Substitutions in a minibinder against a bacterial polyketide cyclase

Target, a bacterial polyketide cyclase: MARYVTTVRTQQPAAEAFAYMADLRHFAEWDPGVKKVVQVKGDGAGAGAEFDVTVTGTTLRYVTEVYQPSTELVVVAKSRTLTSTDRVTVTADGDSTLVTYDALLELNGVLRIADPVLRLAFGRIGDRAAAGLRRVLDGHDVPR

Starting binder, 63 residues: MKNLSKDQKKELFKLVAKLVRAAGFTKDDPDAAAFIASHVRRLAKGDPEIEDEADELLRELFG

Predicted complex (target, then binder):
Amino acid sequence: MARYVTTVRTQQPAAEAFAYMADLRHFAEWDPGVKKVVQVKGDGAGAGAEFDVTVTGTTLRYVTEVYQPSTELVVVAKSRTLTSTDRVTVTADGDSTLVTYDALLELNGVLRIADPVLRLAFGRIGDRAAAGLRRVLDGHDVPR
Amino acid sequence: MKNLSKDQKKELFKLVAKLVRAAGFTKDDPDAAAFIASHVRRLAKGDPEIEDEADELLRELFG
């Protein structure tokens, strides 16, 4: 498996930052790996919303499994080859907001042989996505 | 070593190729290039069709 975690500090209010992240139709605006998003169930963000997210060479159906406005979002995509679990947490921090994006990618069965290559690739893909996230939230990276 | 079917090897190679292309690895990172080349060649070993595809991929990415 591979995991990528990034935290952005923004001056946007927690409710606005959360609402932006939870509506996956915005995904292509900040993650350069995302080509397009089509909502196939629901109308905007919400528990049980479903989005078809097209990346290079495939489309993944993400389901919103956790939806706690202004606080926590979990979206999950499952395919024959992989499970992708993305958790977004939003926390007020003084006059700022912290947005943490925690992306987990798990390959199915024998495909886990590719885990060493997956970890290396996911690091680079994640760095580009994190830069996009800082840009759209008008924010700064939070050092570890 | 693992007893992967030809179809499993092909699927695994397709996945690795997609990941490596999506990540944008080049010869600017020679340690990553060597690491990827080693895994790609190991995966393709014993199947001439996949070995040819692996050589093509590595030439495309790293020259």

The target site is a largely hydrophobic, helical surface running from Val110 to Arg128, together with strand residue Leu107 and loop residues Thr56, Gly57, Arg80 and Thr81. The binder meets it with two helices and their adjoining loops. All structures and outcomes here are model predictions, untested by experiment. Each candidate is made from and compared with the current lead, initially the starting binder, and only improvements are carried forward.

1. Problem: Is L15M, in binder helix 1, bad news for binding? Solution: Yes, predicted binding weakens. Leu15 rests against target Leu107 and Leu111, whereas methionine reaches only Leu107, and binder Leu4 also loses target Ile113. Branched leucine probably fills this hydrophobic patch better than flexible methionine.

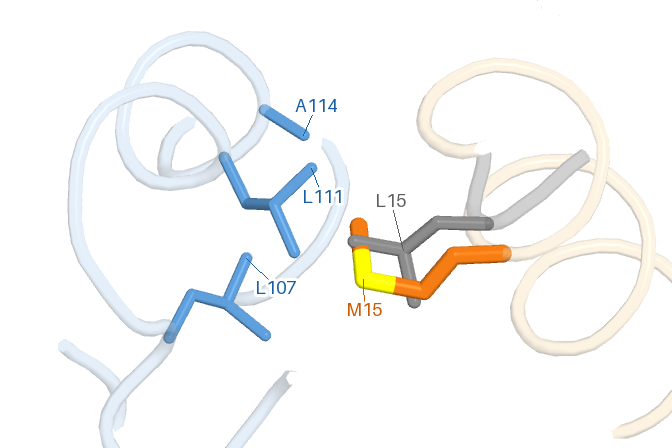
L15M beside target Leu107, Leu111 and Ala114, with the old side chain gray, the new one orange and target residues blue. These views use one predicted model apiece and draw its polar contacts as dashes; only those that persist from model to model count as bonds in the text.

2. Problem: How does F25Q, in the loop after binder helix 1, compare with the current lead? Solution: Its predicted affinity falls short. Phe25 lies against target Leu120, Ala121 and Arg124, while glutamine only grazes Arg124. Other contacts shift, but apparently cannot make up for the missing nonpolar ring.

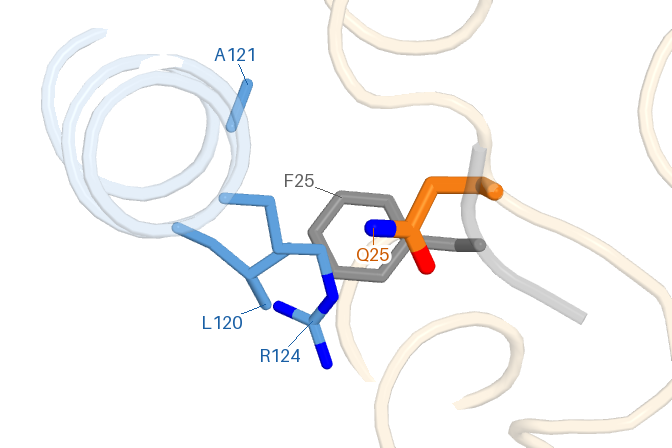
F25Q beside target Leu120, Ala121 and Arg124.

3. Problem: What is the net effect of K18R and A23E, both in binder helix 1? Solution: A large loss in predicted binding. In the lead, Lys18 just brushes target Gly57, while Ala23 nestles against target Ala121 and Ile125 and hydrogen-bonds through its backbone to Arg128. The candidate cannot be placed reliably on the target. A charged glutamate may fit poorly in alanine's space, but the two substitutions are not tested separately.

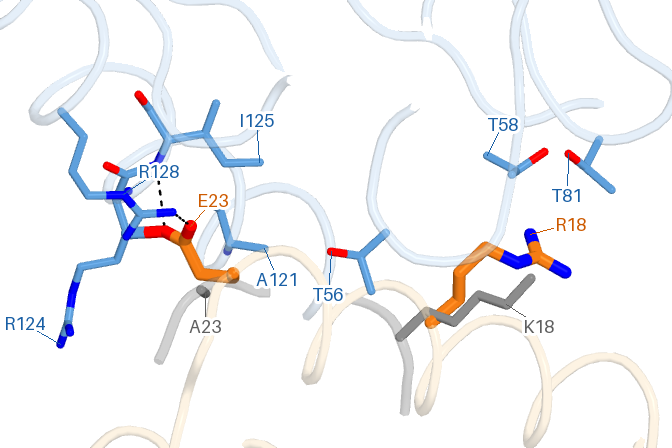
K18R and A23E with target Thr56, Thr81, Ala121, Arg124, Ile125 and Arg128.

4. Problem: Which way does binding move with A23F? Solution: Sharply downward, in the prediction. Phenylalanine still touches target Ala121 and Ile125, but binder residues 22 and 23 both lose their backbone hydrogen bonds to target Arg128. The bulky ring probably holds the end of the helix away from that arginine.

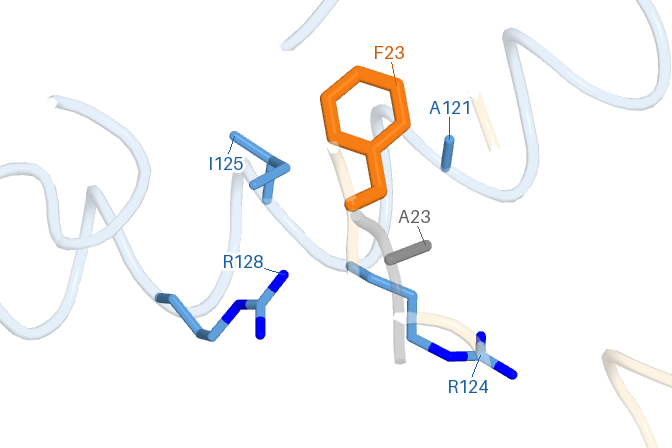
A23F beside target Ala121, Arg124, Ile125 and Arg128.

5. Problem: Is pairing L19V in binder helix 1 with F25E bad news? Solution: Yes, predicted binding is far weaker. Leu19 ordinarily meets target Leu118, and Phe25 covers target Leu120, Ala121 and Arg124. No dependable complex emerges for this candidate. Shortening one hydrophobic side chain and putting a charge in place of the other could both contribute.

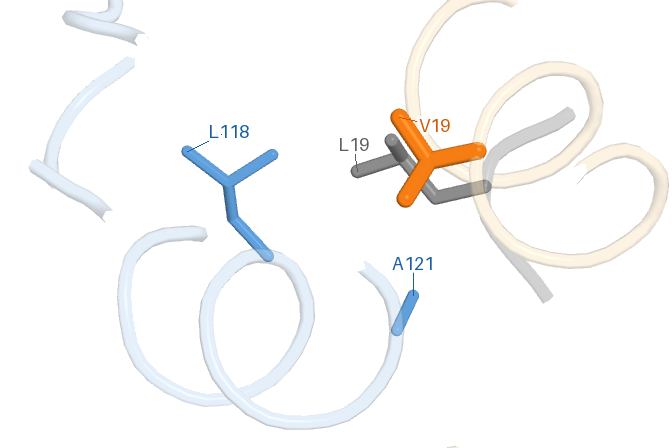
L19V beside target Leu118 and Ala121.

6. Problem: How does A22E with A23Q compare with the current lead? Solution: It falls far short in computed affinity. Both alanines, at the end of binder helix 1, make backbone hydrogen bonds to target Arg128. Glutamate might seem a natural partner for arginine, but longer side chains may crowd this spot. The candidate's placement is too uncertain to confirm that.

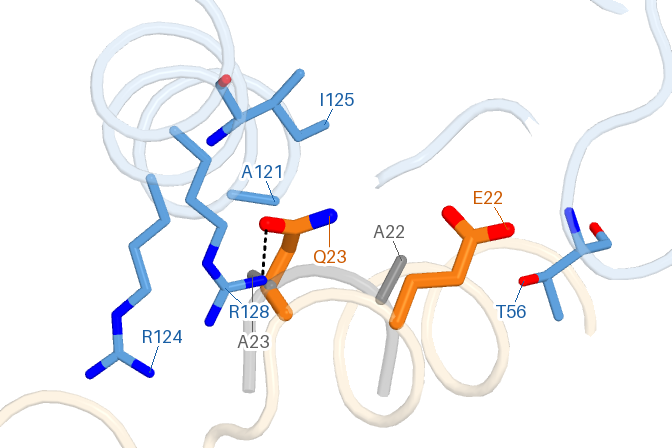
A22E and A23Q with target Thr56, Ala121, Arg124, Ile125 and Arg128.

7. Problem: What is the net effect of A23Y? Solution: A large predicted loss. With tyrosine replacing the methyl group that faces target Ala121 and Ile125, the binder has no convincing bound arrangement. As with phenylalanine, the ring is probably too big.

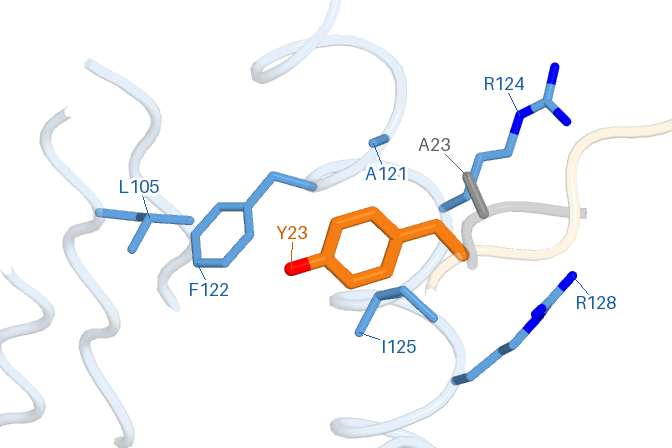
A23Y among target Leu105, Ala121, Phe122, Arg124, Ile125 and Arg128.

8. Problem: Which way does binding move with L4F, in the binder's opening loop? Solution: Predicted binding moves downward. Leucine and phenylalanine both lean on target Val110 and Ile113, so the contacts do not explain the difference.

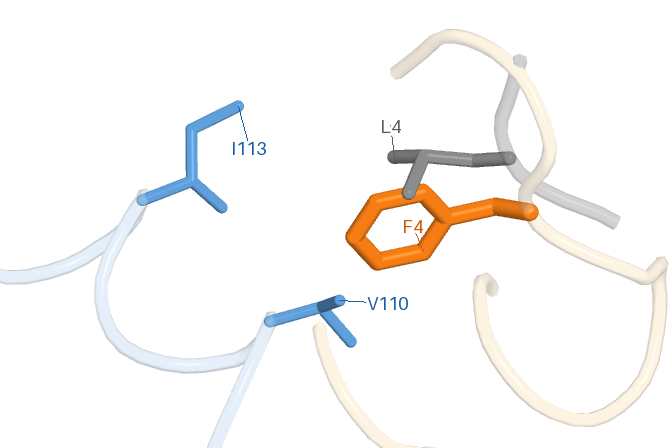
L4F beside target Val110 and Ile113.

9. Problem: Is I36L, in binder helix 2, bad news? Solution: Yes, binding is expected to weaken. Both isomers touch target Leu120, but binder Leu4 loses its contact with target Ile113. Moving the side chain's branch point may alter how the binder sits.

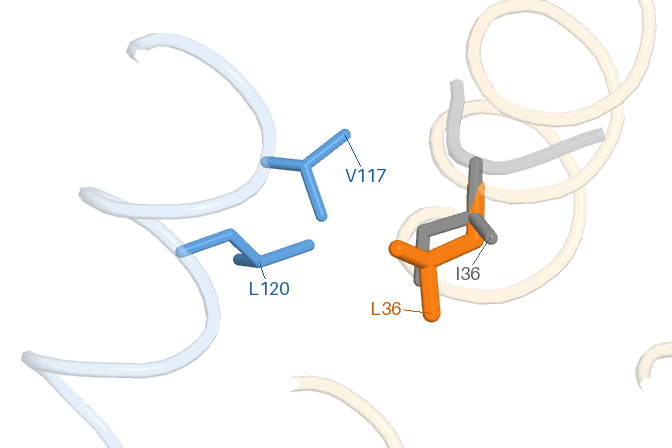
I36L beside target Val117 and Leu120.

10. Problem: How does Q8Y, in binder helix 1, compare with the current lead? Solution: Its modelled affinity is far lower. Gln8 touches target Val110, whereas tyrosine reaches target Arg80 and Leu111. Binder Leu4 and Leu12 lose target Ile113, and binder Leu15 loses target Leu111. The ring seems to unsettle this hydrophobic cluster, outweighing new contacts at binder Ala22 and Ala23.

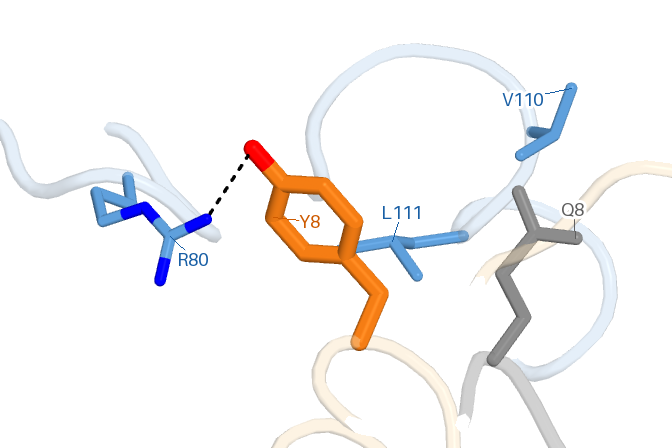
Q8Y beside target Arg80, Val110 and Leu111.

11. Problem: What is the net effect of E11W, in binder helix 1? Solution: A large loss in computed binding. Glu11 forms a salt bridge with target Arg80, which tryptophan trades for contacts with target Thr81, Leu82, Leu107 and Leu111. Binder Leu4, Leu12 and Leu15 suffer the same losses as with Q8Y. The added surface probably cannot repay the broken charge pair and disturbed packing.

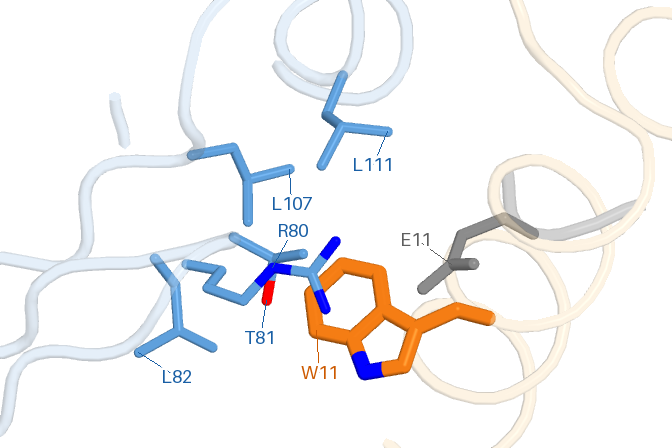
E11W among target Arg80, Thr81, Leu82, Leu107 and Leu111.

12. Problem: Which way does binding move with D29E in the binder's connecting loop and F35Y in helix 2? Solution: Predicted binding moves sharply upward, and this candidate becomes the current lead. Glu29 keeps aspartate's salt bridge to target Arg124. Tyr35 retains target Pro116 but not phenylalanine's contacts with Val117 and Leu120. Binder Leu19 gains target Val117 as binder His39 loses it, binder Ala23 gains target Arg124, and binder Ala22 loses its hydrogen bond to target Arg128. Glutamate's longer reach or tyrosine's hydroxyl may let the binder settle differently, but neither can be credited alone.

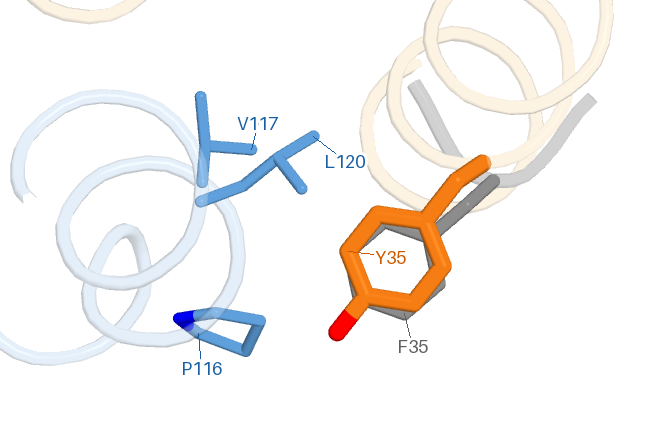
F35Y beside target Pro116, Val117 and Leu120.

13. Problem: Is A23E with the reversion Y35F bad news? Solution: Yes, predicted binding drops steeply. In the lead, Ala23 contacts target Ala121, Arg124, Ile125 and Arg128, and Tyr35 meets target Pro116. The candidate yields no trustworthy placement. Earlier results at binder position 23 cast suspicion on glutamate, though the reversion may contribute.

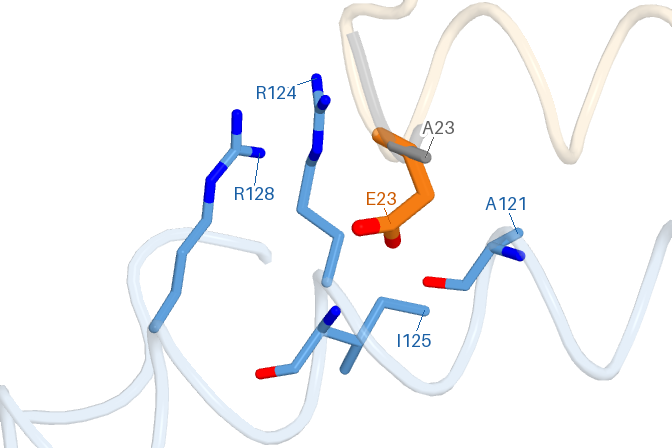
A23E beside target Ala121, Arg124, Ile125 and Arg128.

14. Problem: How does L19I compare with the current lead? Solution: It falls short in predicted affinity. Isoleucine keeps leucine's contacts with target Val117 and Leu118. Binder Leu43 gains target Ile113, but binder Ala23 loses target Arg124. A side chain branched next to the backbone may suit this helical position less well.

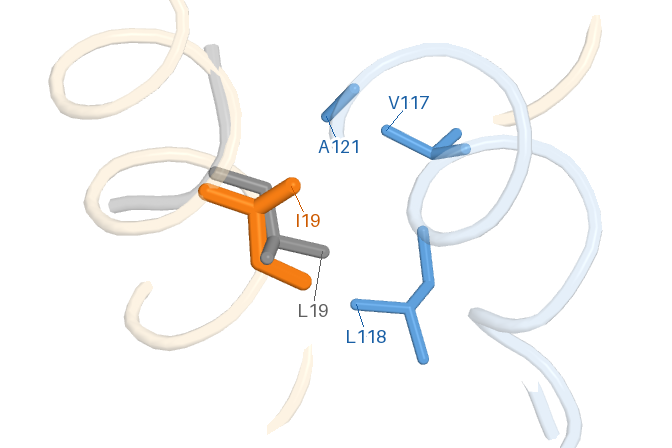
L19I beside target Val117, Leu118 and Ala121.

15. Problem: What is the net effect of A23L? Solution: A large predicted loss. Leucine is nonpolar, like the alanine tucked against target Ala121, Arg124 and Ile125, yet no reliable complex results. Together with A23F and A23Y, this suggests that size is the constraint.

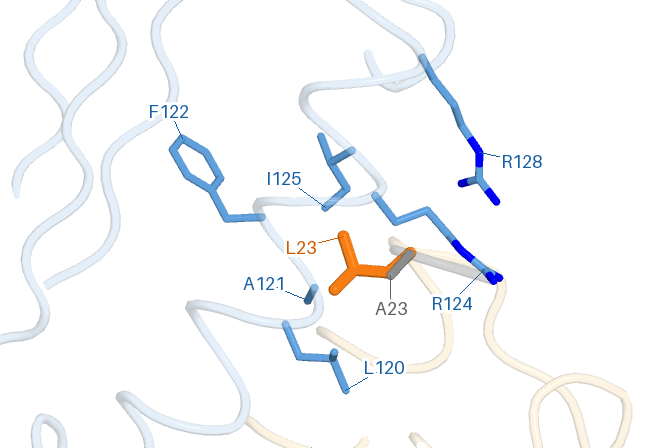
A23L laid onto the current lead's pose, with target Leu120, Ala121, Phe122, Arg124, Ile125 and Arg128.

16. Problem: Which way does binding move with L12I, in binder helix 1? Solution: Upward, by prediction, so this candidate becomes the current lead. Like leucine, isoleucine sits against target Leu111 and Ile113, and binder Ala22 regains its backbone hydrogen bond to target Arg128. The new shape may adjust the seating of the helix, though the local contacts show no cause.

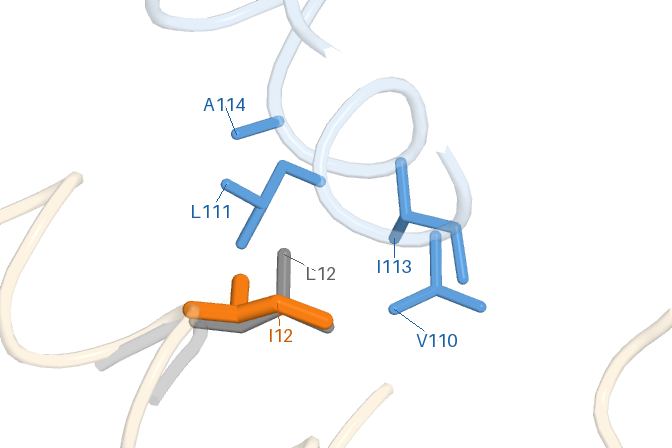
L12I beside target Val110, Leu111, Ile113 and Ala114.

The best design overall is candidate 16, which carries L12I, D29E and F35Y and is predicted to bind far better than the starting binder.

Final sequence: MKNLSKDQKKEIFKLVAKLVRAAGFTKDEPDAAAYIASHVRRLAKGDPEIEDEADELLRELFG

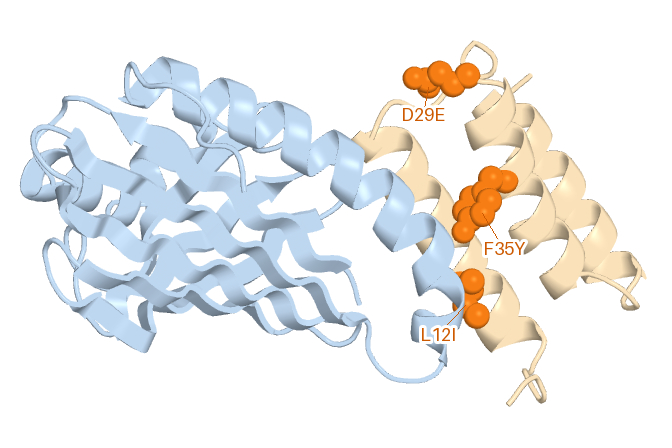
The whole final complex, with the target pale blue, the binder pale orange and the side chains from L12I, D29E and F35Y as orange spheres.

For this target, the predictions favor a closely fitted hydrophobic face with a salt bridge at either end. Binder Leu4, Ile12, Leu15 and Leu19 cover the target's nonpolar residues from Leu107 to Ala121, while binder Phe25 and Ile36 gather around target Leu120. Shape matters at these positions, since even exchanging leucine and isoleucine changes predicted binding. Acidic side chains at binder positions 11 and 29 pair with target Arg80 and Arg124, respectively. Binder Glu29 is favored in combination with Tyr35, whose ring meets target Pro116 and Leu120 in the final complex.

The most consistent preference is for a small alanine at binder position 23, where the backbone approaches target Arg128. The predictions argue against enlarging that residue, placing bulky aromatic rings at binder positions 8 or 11, or replacing binder Phe25 with a polar side chain.